# A nanobody against ubiquitin carboxyl-terminal hydrolase 14

The target was ubiquitin carboxyl-terminal hydrolase 14 from Rhabditomorpha.

Target sequence, possibly a single domain: MPVVNVKWGKEKYVVEVETSVPPEVFKTQLFTLTQVLPERQKVMVMGRILGDDSWEGITIKENMTIMMMGS

Starting nanobody, numbered sequentially along the chain: EVQLVESGGGLVQPGGSLRLSCAASGRTFGILLVGWFRQAPGKGRELVASITTVDDDTYYPDSVEGRFTISRDNAKRMVYLQMNSLRAEDTAVYYCAALLWEDTGSDYGYWGQGTQVTVSS

A model of the two together, with the target as the first chain:
Amino acid sequence: MPVVNVKWGKEKYVVEVETSVPPEVFKTQLFTLTQVLPERQKVMVMGRILGDDSWEGITIKENMTIMMMGS
Amino acid sequence: EVQLVESGGGLVQPGGSLRLSCAASGRTFGILLVGWFRQAPGKGRELVASITTVDDDTYYPDSVEGRFTISRDNAKRMVYLQMNSLRAEDTAVYYCAALLWEDTGSDYGYWGQGTQVTVSS
């Protein structure tokens, strides 16, 4: 499981990402860390906004920076 | 109700440079993300650069990293793509696209008509 850096405003989180399950699980992890509900999150990976259902077109790499926006 | 218009495409020799411009109009306040995509004949659209309106964070795929630079001028409502060290494989129609905060999906919702870039000797 790759470990990534999630940036949310001034906050930074080190998170393990399980890509064998839908991205909704990752957004739920972010919810537990940030208290921003998954449906209010905009998670940017590789210049794209991460959907809930599929990692299609998304490659998660070790130490990648992922931006989360929302509140 | 965002409109995007690209300009700056043309014919250039390998190793040359071009600067593409994207003029945004309409409800531009709500733009979260602007991307440059390209589409070569017979291929799908490929993201080549993106920039956020929050922190001006940028992303580039490996194929253009170090050669392309996206920037924006918020006062002029412009986004630019500086393309250096151009290669034949960079030949494509280049599109500017925007994703708004209000968009509910993962897809860019607004697109320009495209500008042709041709890299040929």
């Amino acid at each position: 499981m790759p470990v990534v850096n999630v940036k949310w405003g001034k906050e930074k989180y080190v998170v393990e990402v399980e890509t064998s399950v839908p991205p909704e699980v990752f957004k739920t992890q972010l919810f537990t860390l940030t208290q921003v509900l998954p449906e209010r999150q905009k998670v940017m990976v590789m210049g794209r906004i991460l959907g809930d259902d599929s990692w299609e077109g998304i490659t998660i790499k070790e130490n990648m920076t992922i931006m989360m926006m929302g509140s | 109700e965002v409109q995007l218009v690209e300009s700056g495409g043309g014919l250039v020799q390998p190793g040359g440079s071009l600067r593409l411009s994207c003029a945004a109009s309409g409800r531009t306040f709500g733009i979260l993300l602007v991307g440059w995509f390209r589409q070569a004949p017979g291929k799908g659209r490929e993201l080549v650069a993106s920039i956020t309106t929050v922190d001006d964070d940028t992303y580039y795929p490996d194929s253009v990293e170090g050669r392309f630079t996206i920037s924006r001028d918020n006062a002029k409502r412009m986004v630019y793509l500086q393309m250096n060290s151009l290669r034949a494989e960079d030949t494509a129609v280049y599109y500017c696209a925007a994703l708004l905060w209000e968009d509910t999906g993962s897809d860019y919702g607004y697109w320009g008509q495209g500008t042709q870039v041709t890299v040929s000797s």

All structures and changes in binding described here were computed, and none was checked by experiment.

## 1. Y59→W

In the starting nanobody, which served as the first parent, Y59 of CDR2 lay against the target's loop residues M46 and G47. Replacing it with tryptophan left computed binding essentially unchanged, and the mutation was not kept. W59 met the same residues, so the larger ring apparently found no useful additional surface.

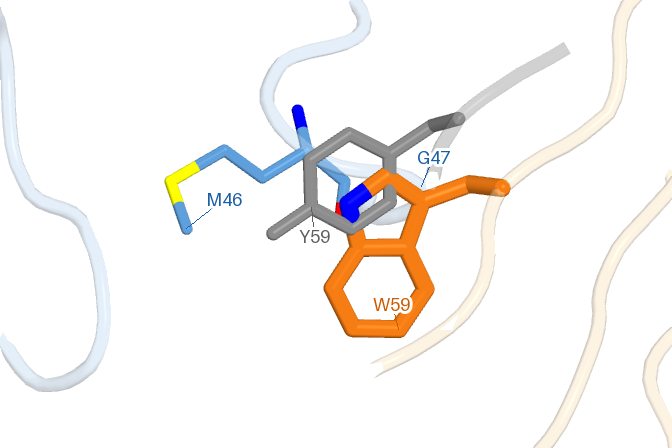
Y59→W beside target M46 and G47, with the old side chain in gray, the new one in orange and target residues in blue. Each close-up shows one of several predicted models, with close polar atoms joined by dashes; the text follows the consensus of the predictions, so the two can differ.

## 2. T53→S

Binder T53, also in CDR2, had no consistent contact with the target. Serine was predicted to be tolerated but brought no advantage, so threonine stayed. S53 likewise had no partner, suggesting that the deleted methyl group contributed little to recognition.

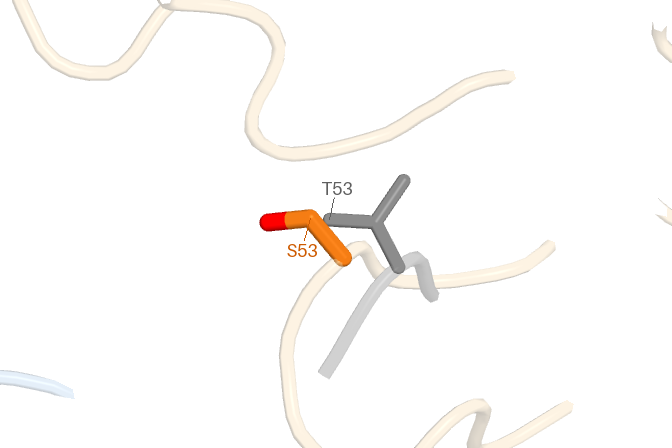
T53→S, with no target residue near enough to be drawn.

## 3. D55→S

D55 in CDR2 formed a salt bridge with K7, on a strand of the target. With serine in its place, computed binding held level and the parent was retained. S55 lost the ion pair and only grazed target M67. The bridge may have been worth little overall, as often happens when charged groups must give up water to pair.

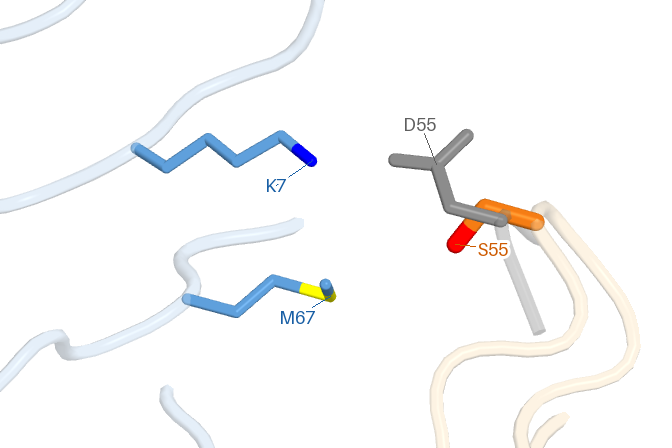
D55→S with target K7 and M67.

## 4. V54→W

Binder V54, which made a glancing contact with target M69, was enlarged to tryptophan. The mutation was predicted to weaken binding and was discarded. The complex could not be modelled reliably, so the new contacts were unknown. One possibility is that the indole needed more room than this part of CDR2 offered.

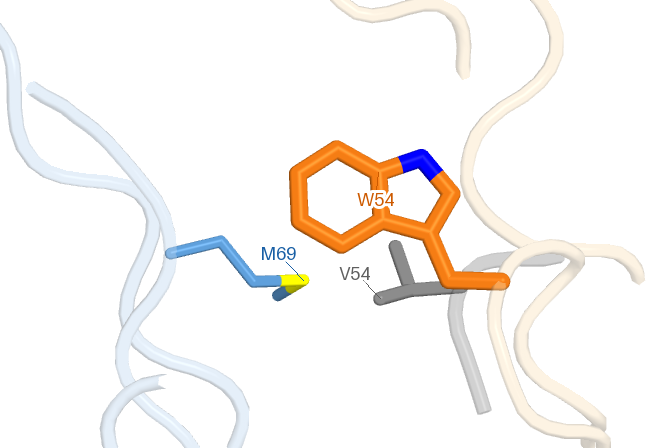
V54→W near target M69, with the variant laid onto the parent's pose.

## 5. S50→E and W101→Y

In the parent, S50 of CDR2 lightly brushed target G47, while W101 of CDR3 rested on target K42 and M69. Computed binding fell sharply when both were mutated, and neither change was kept. No dependable binding geometry emerged. Glutamate may have forced a longer, charged side chain into a tight space, but this design could not separate that effect from the change of ring at 101.

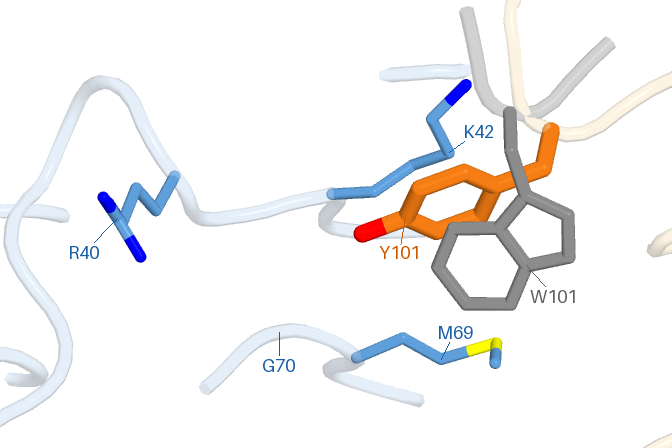
W101→Y with target R40, K42, M69 and G70.

## 6. D55→Q

Binder D55, the salt-bridge partner of target K7, was next exchanged for the longer, neutral glutamine. The predicted effect on binding was negligible, and aspartate remained. Q55 only skimmed target G9, while binder T52 gained a contact with target M69. Since serine had behaved similarly, the charge at 55 appeared dispensable, at least while binder D57 also paired with K7.

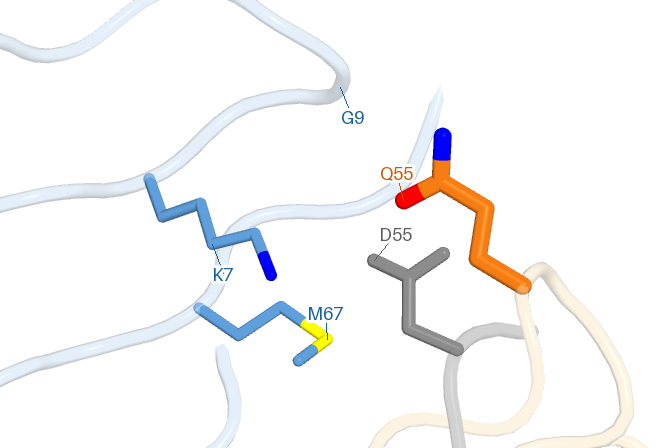
D55→Q with target K7, G9 and M67.

## 7. L33→I and S106→V

L33 in CDR1 sat against target M44 and I49, and S106 in CDR3 also met I49. Together the mutations were predicted to be tolerated without benefit, leaving the parent in place. I33 and V106 kept the same partners, and binder W101 added a contact with target G70. Aliphatic side chains thus seemed compatible with this nonpolar patch, although a gain at one position could have hidden a loss at the other.

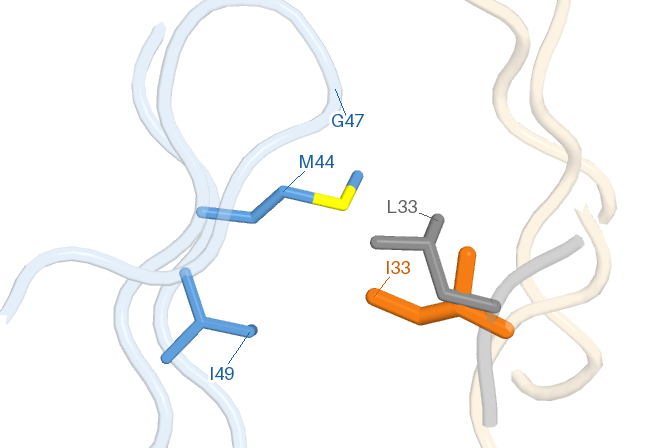
L33→I with target M44, G47 and I49.

## 8. L33→E and D57→Q

Binder L33 contacted the hydrophobic target residues M44 and I49, while binder D57 paired with target K7 and leaned on M67. The double mutation was predicted to be severely damaging and was dropped. The nanobody could no longer be placed with confidence. A carboxylate at 33 was the more likely cause, since methionine and isoleucine cannot replace its lost hydration, but neither mutation was tested alone.

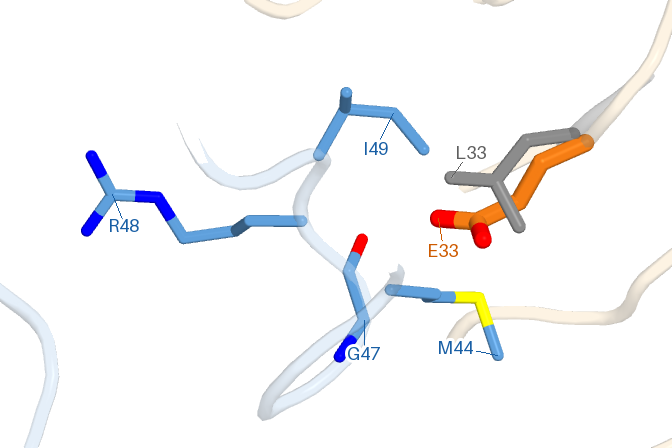
L33→E near target M44, G47, R48 and I49, with the variant laid onto the parent's pose.

## 9. S50→R

Binder S50, in marginal contact with target G47, was changed to arginine on its own. Computed binding went down steeply, so serine was retained. Modelling gave no trustworthy arrangement of the complex. This design isolated position 50 as sensitive. Alongside the earlier design containing glutamate, it suggested that a long side chain of either charge was hard to accommodate beside the target loop.

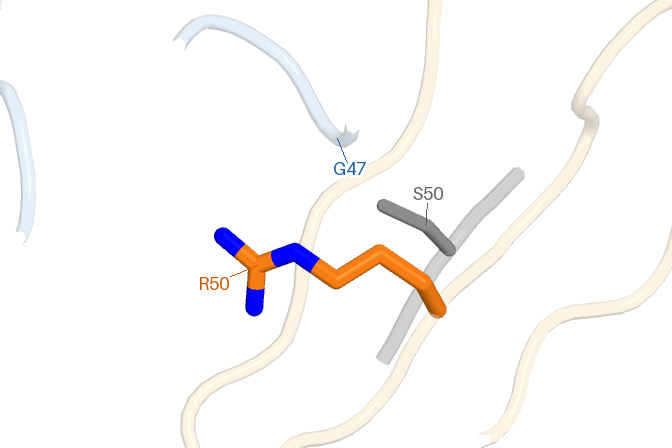
S50→R beside target G47.

## 10. D57→S and S106→I

Binder D57 formed a salt bridge with target K7 and contacted M67, and binder S106 lay against target I49. This pair of mutations was predicted to strengthen binding, and the design became the parent.

S57 gave up the bridge and kept only a faint contact with M67, while I106 rested on I49. Elsewhere, binder L32 exchanged target K42 for M44, and binder V54 settled against M67. A better hydrophobic match between the two isoleucines was a plausible explanation, as was a lower cost of dehydrating position 57. The benefit could not be assigned to either mutation alone.

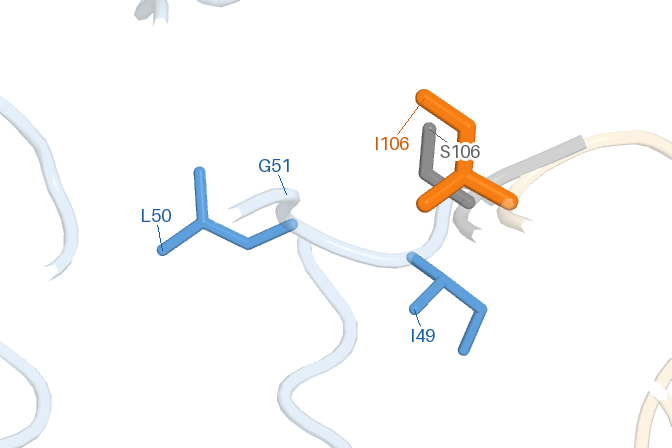
S106→I with target I49, L50 and G51.

## 11. T52→I

T52 in CDR2 contacted M44 on a target strand. Computed binding went up with isoleucine, which was carried forward. I52 reached both target M44 and M67, while binder V54 lost its contact with M67. Isoleucine preserves the β-branching of threonine but replaces the hydroxyl with an ethyl group, which probably suited the flexible, nonpolar methionine side chains better.

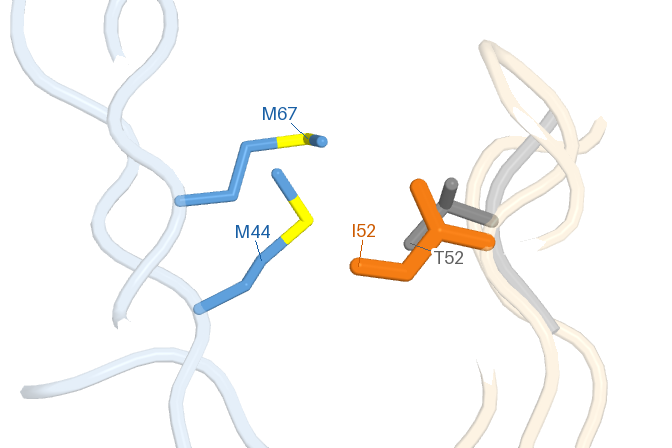
T52→I with target M44 and M67.

## 12. W101→I and D107→E

Both mutations fell in CDR3, where the parent's W101 rested on target M69 and D107 had no stable partner on the target. The combination was predicted to be advantageous, and both entered the parent.

I101 made only light contact with target K42 and M69, E107 remained unengaged, and binder V54 regained target M67. These contacts did not clearly explain the gain or show which mutation supplied it. They did suggest that a large aromatic ring was unnecessary at 101.

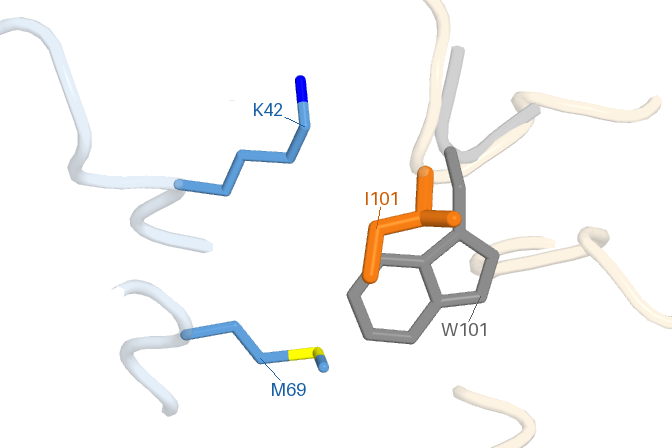
W101→I with target K42 and M69.

## 13. L99→I

L99 in CDR3, which lay against target I49, was replaced by its isomer. The change was predicted to strengthen binding and was adopted. I99 still met I49, and binder L33 gained contacts with target G47 and R48. Because size and hydrophobicity hardly changed, the benefit probably came from shape: moving the branch point may have let CDR1 and CDR3 fit more closely around the target loop.

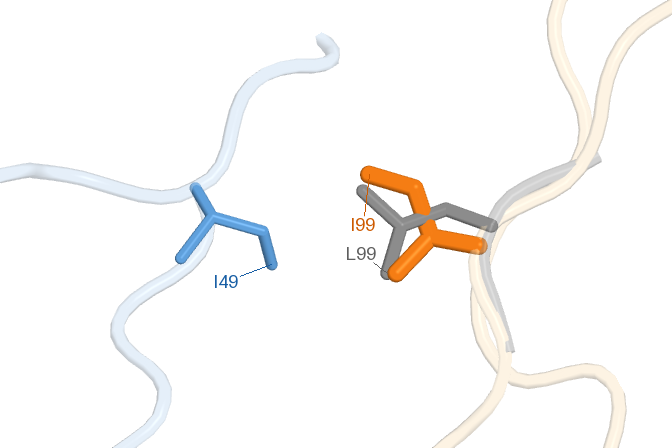
L99→I beside target I49.

## 14. Y108→N

Y108 in CDR3 formed a hydrogen bond to the backbone of target G47. Asparagine caused a large drop in computed binding, and the parent kept its tyrosine. The variant's position on the target was too uncertain for contacts to be assigned. Asparagine can also form hydrogen bonds, but it is much shorter and probably could neither reach the same backbone nor fill the space left by the ring.

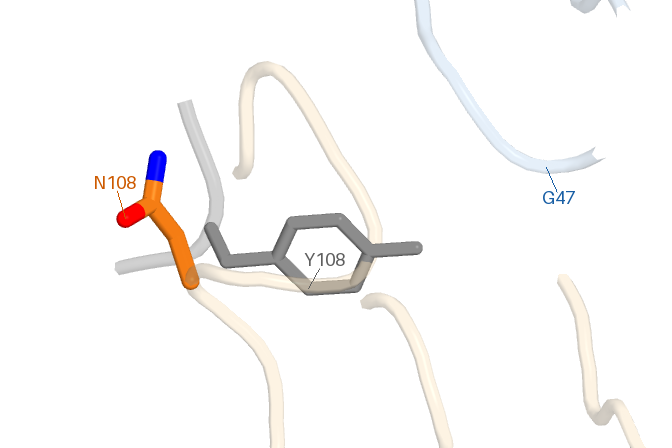
Y108→N beside target G47.

## 15. I106→F

Binder I106 by now contacted both I49 and G51 in the target loop. Phenylalanine was predicted to weaken binding, so isoleucine stayed. F106 touched the same residues, and the contacts alone did not account for the loss. A broad, flat ring may have fitted this surface less well than a compact, branched side chain.

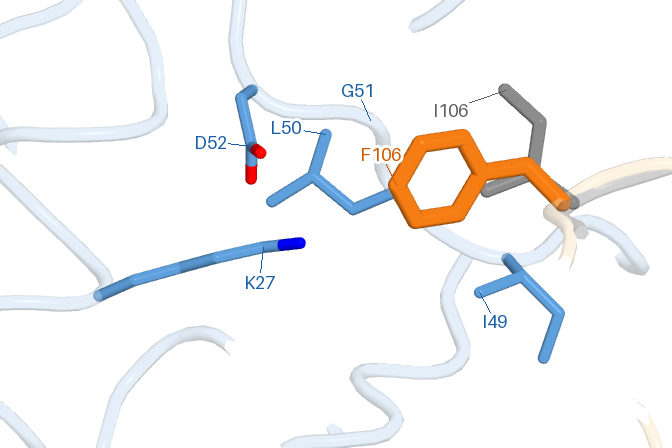
I106→F with target K27, I49, L50, G51 and D52.

## 16. S50→Y and L100→D

Binder S50 and L100 had only slight contacts, with target G47 and K42 respectively. Mutating both was predicted to be highly damaging, and the parent was retained.

The nanobody shifted on the target. Y50 lay against target M44, while D100 only brushed K42 despite their opposite charges. Binder L33 moved from target G47 and R48 to M44 and M69, binder L32 lost M44, and binder S57 gained a hydrogen bond to target K7. Bulk at 50 may have displaced the nanobody from the loop, consistent with the glutamate and arginine designs, although D100 could also have contributed.

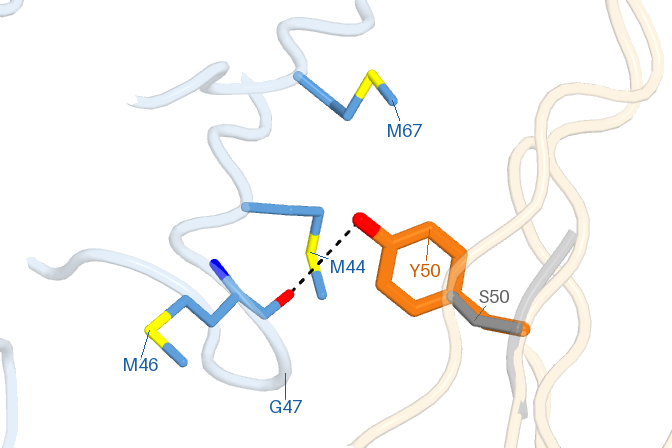
S50→Y with target M44, M46, G47 and M67, with the parent binder laid onto the new pose.

## The resulting nanobody

Design 13 was the best overall, with much stronger predicted binding than the starting nanobody and a confidently modelled interface. It carried T52→I, D57→S, L99→I, W101→I, S106→I and D107→E.

Final sequence: EVQLVESGGGLVQPGGSLRLSCAASGRTFGILLVGWFRQAPGKGRELVASIITVDDSTYYPDSVEGRFTISRDNAKRMVYLQMNSLRAEDTAVYYCAAILIEDTGIEYGYWGQGTQVTVSS

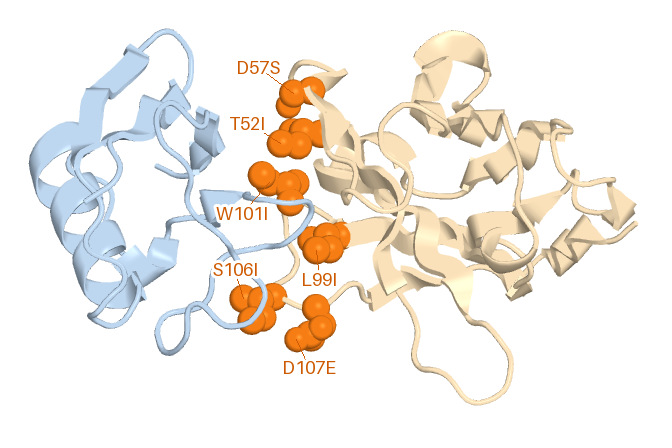
The whole final complex, with the target in pale blue, the binder in pale orange and side chains that differ from the start as orange spheres.

## What the target favored

The predictions favored medium-sized aliphatic side chains on two target surfaces. On the strands, target M44, M67 and M69 were covered by binder L32, I52, V54 and I101, with isoleucine at 52 supported by a single mutation. Along the loop, binder I99 and I106 met target I49, binder L33 lay against G47 and R48, and framework L47 also contacted target G47. Shape mattered here, since isoleucine was preferred to leucine at 99 and to phenylalanine at 106. Binder position 59, beside target M46, accepted either tyrosine or tryptophan.

Among polar contacts, the predictions most clearly favored keeping binder Y108, with its hydrogen bond to the backbone of target G47. The backbone hydrogen bond between binder D103 and target K42 persisted but was never tested. Salt bridges to target K7 seemed less important: binder D55 was replaceable in the starting design, and D57 was lost in a design with improved computed binding.

The predictions argued against enlarging binder S50, placing large aromatic rings at 54 or 106, and shortening Y108. On the less direct evidence of a double mutation, they also disfavored a negative charge at 33.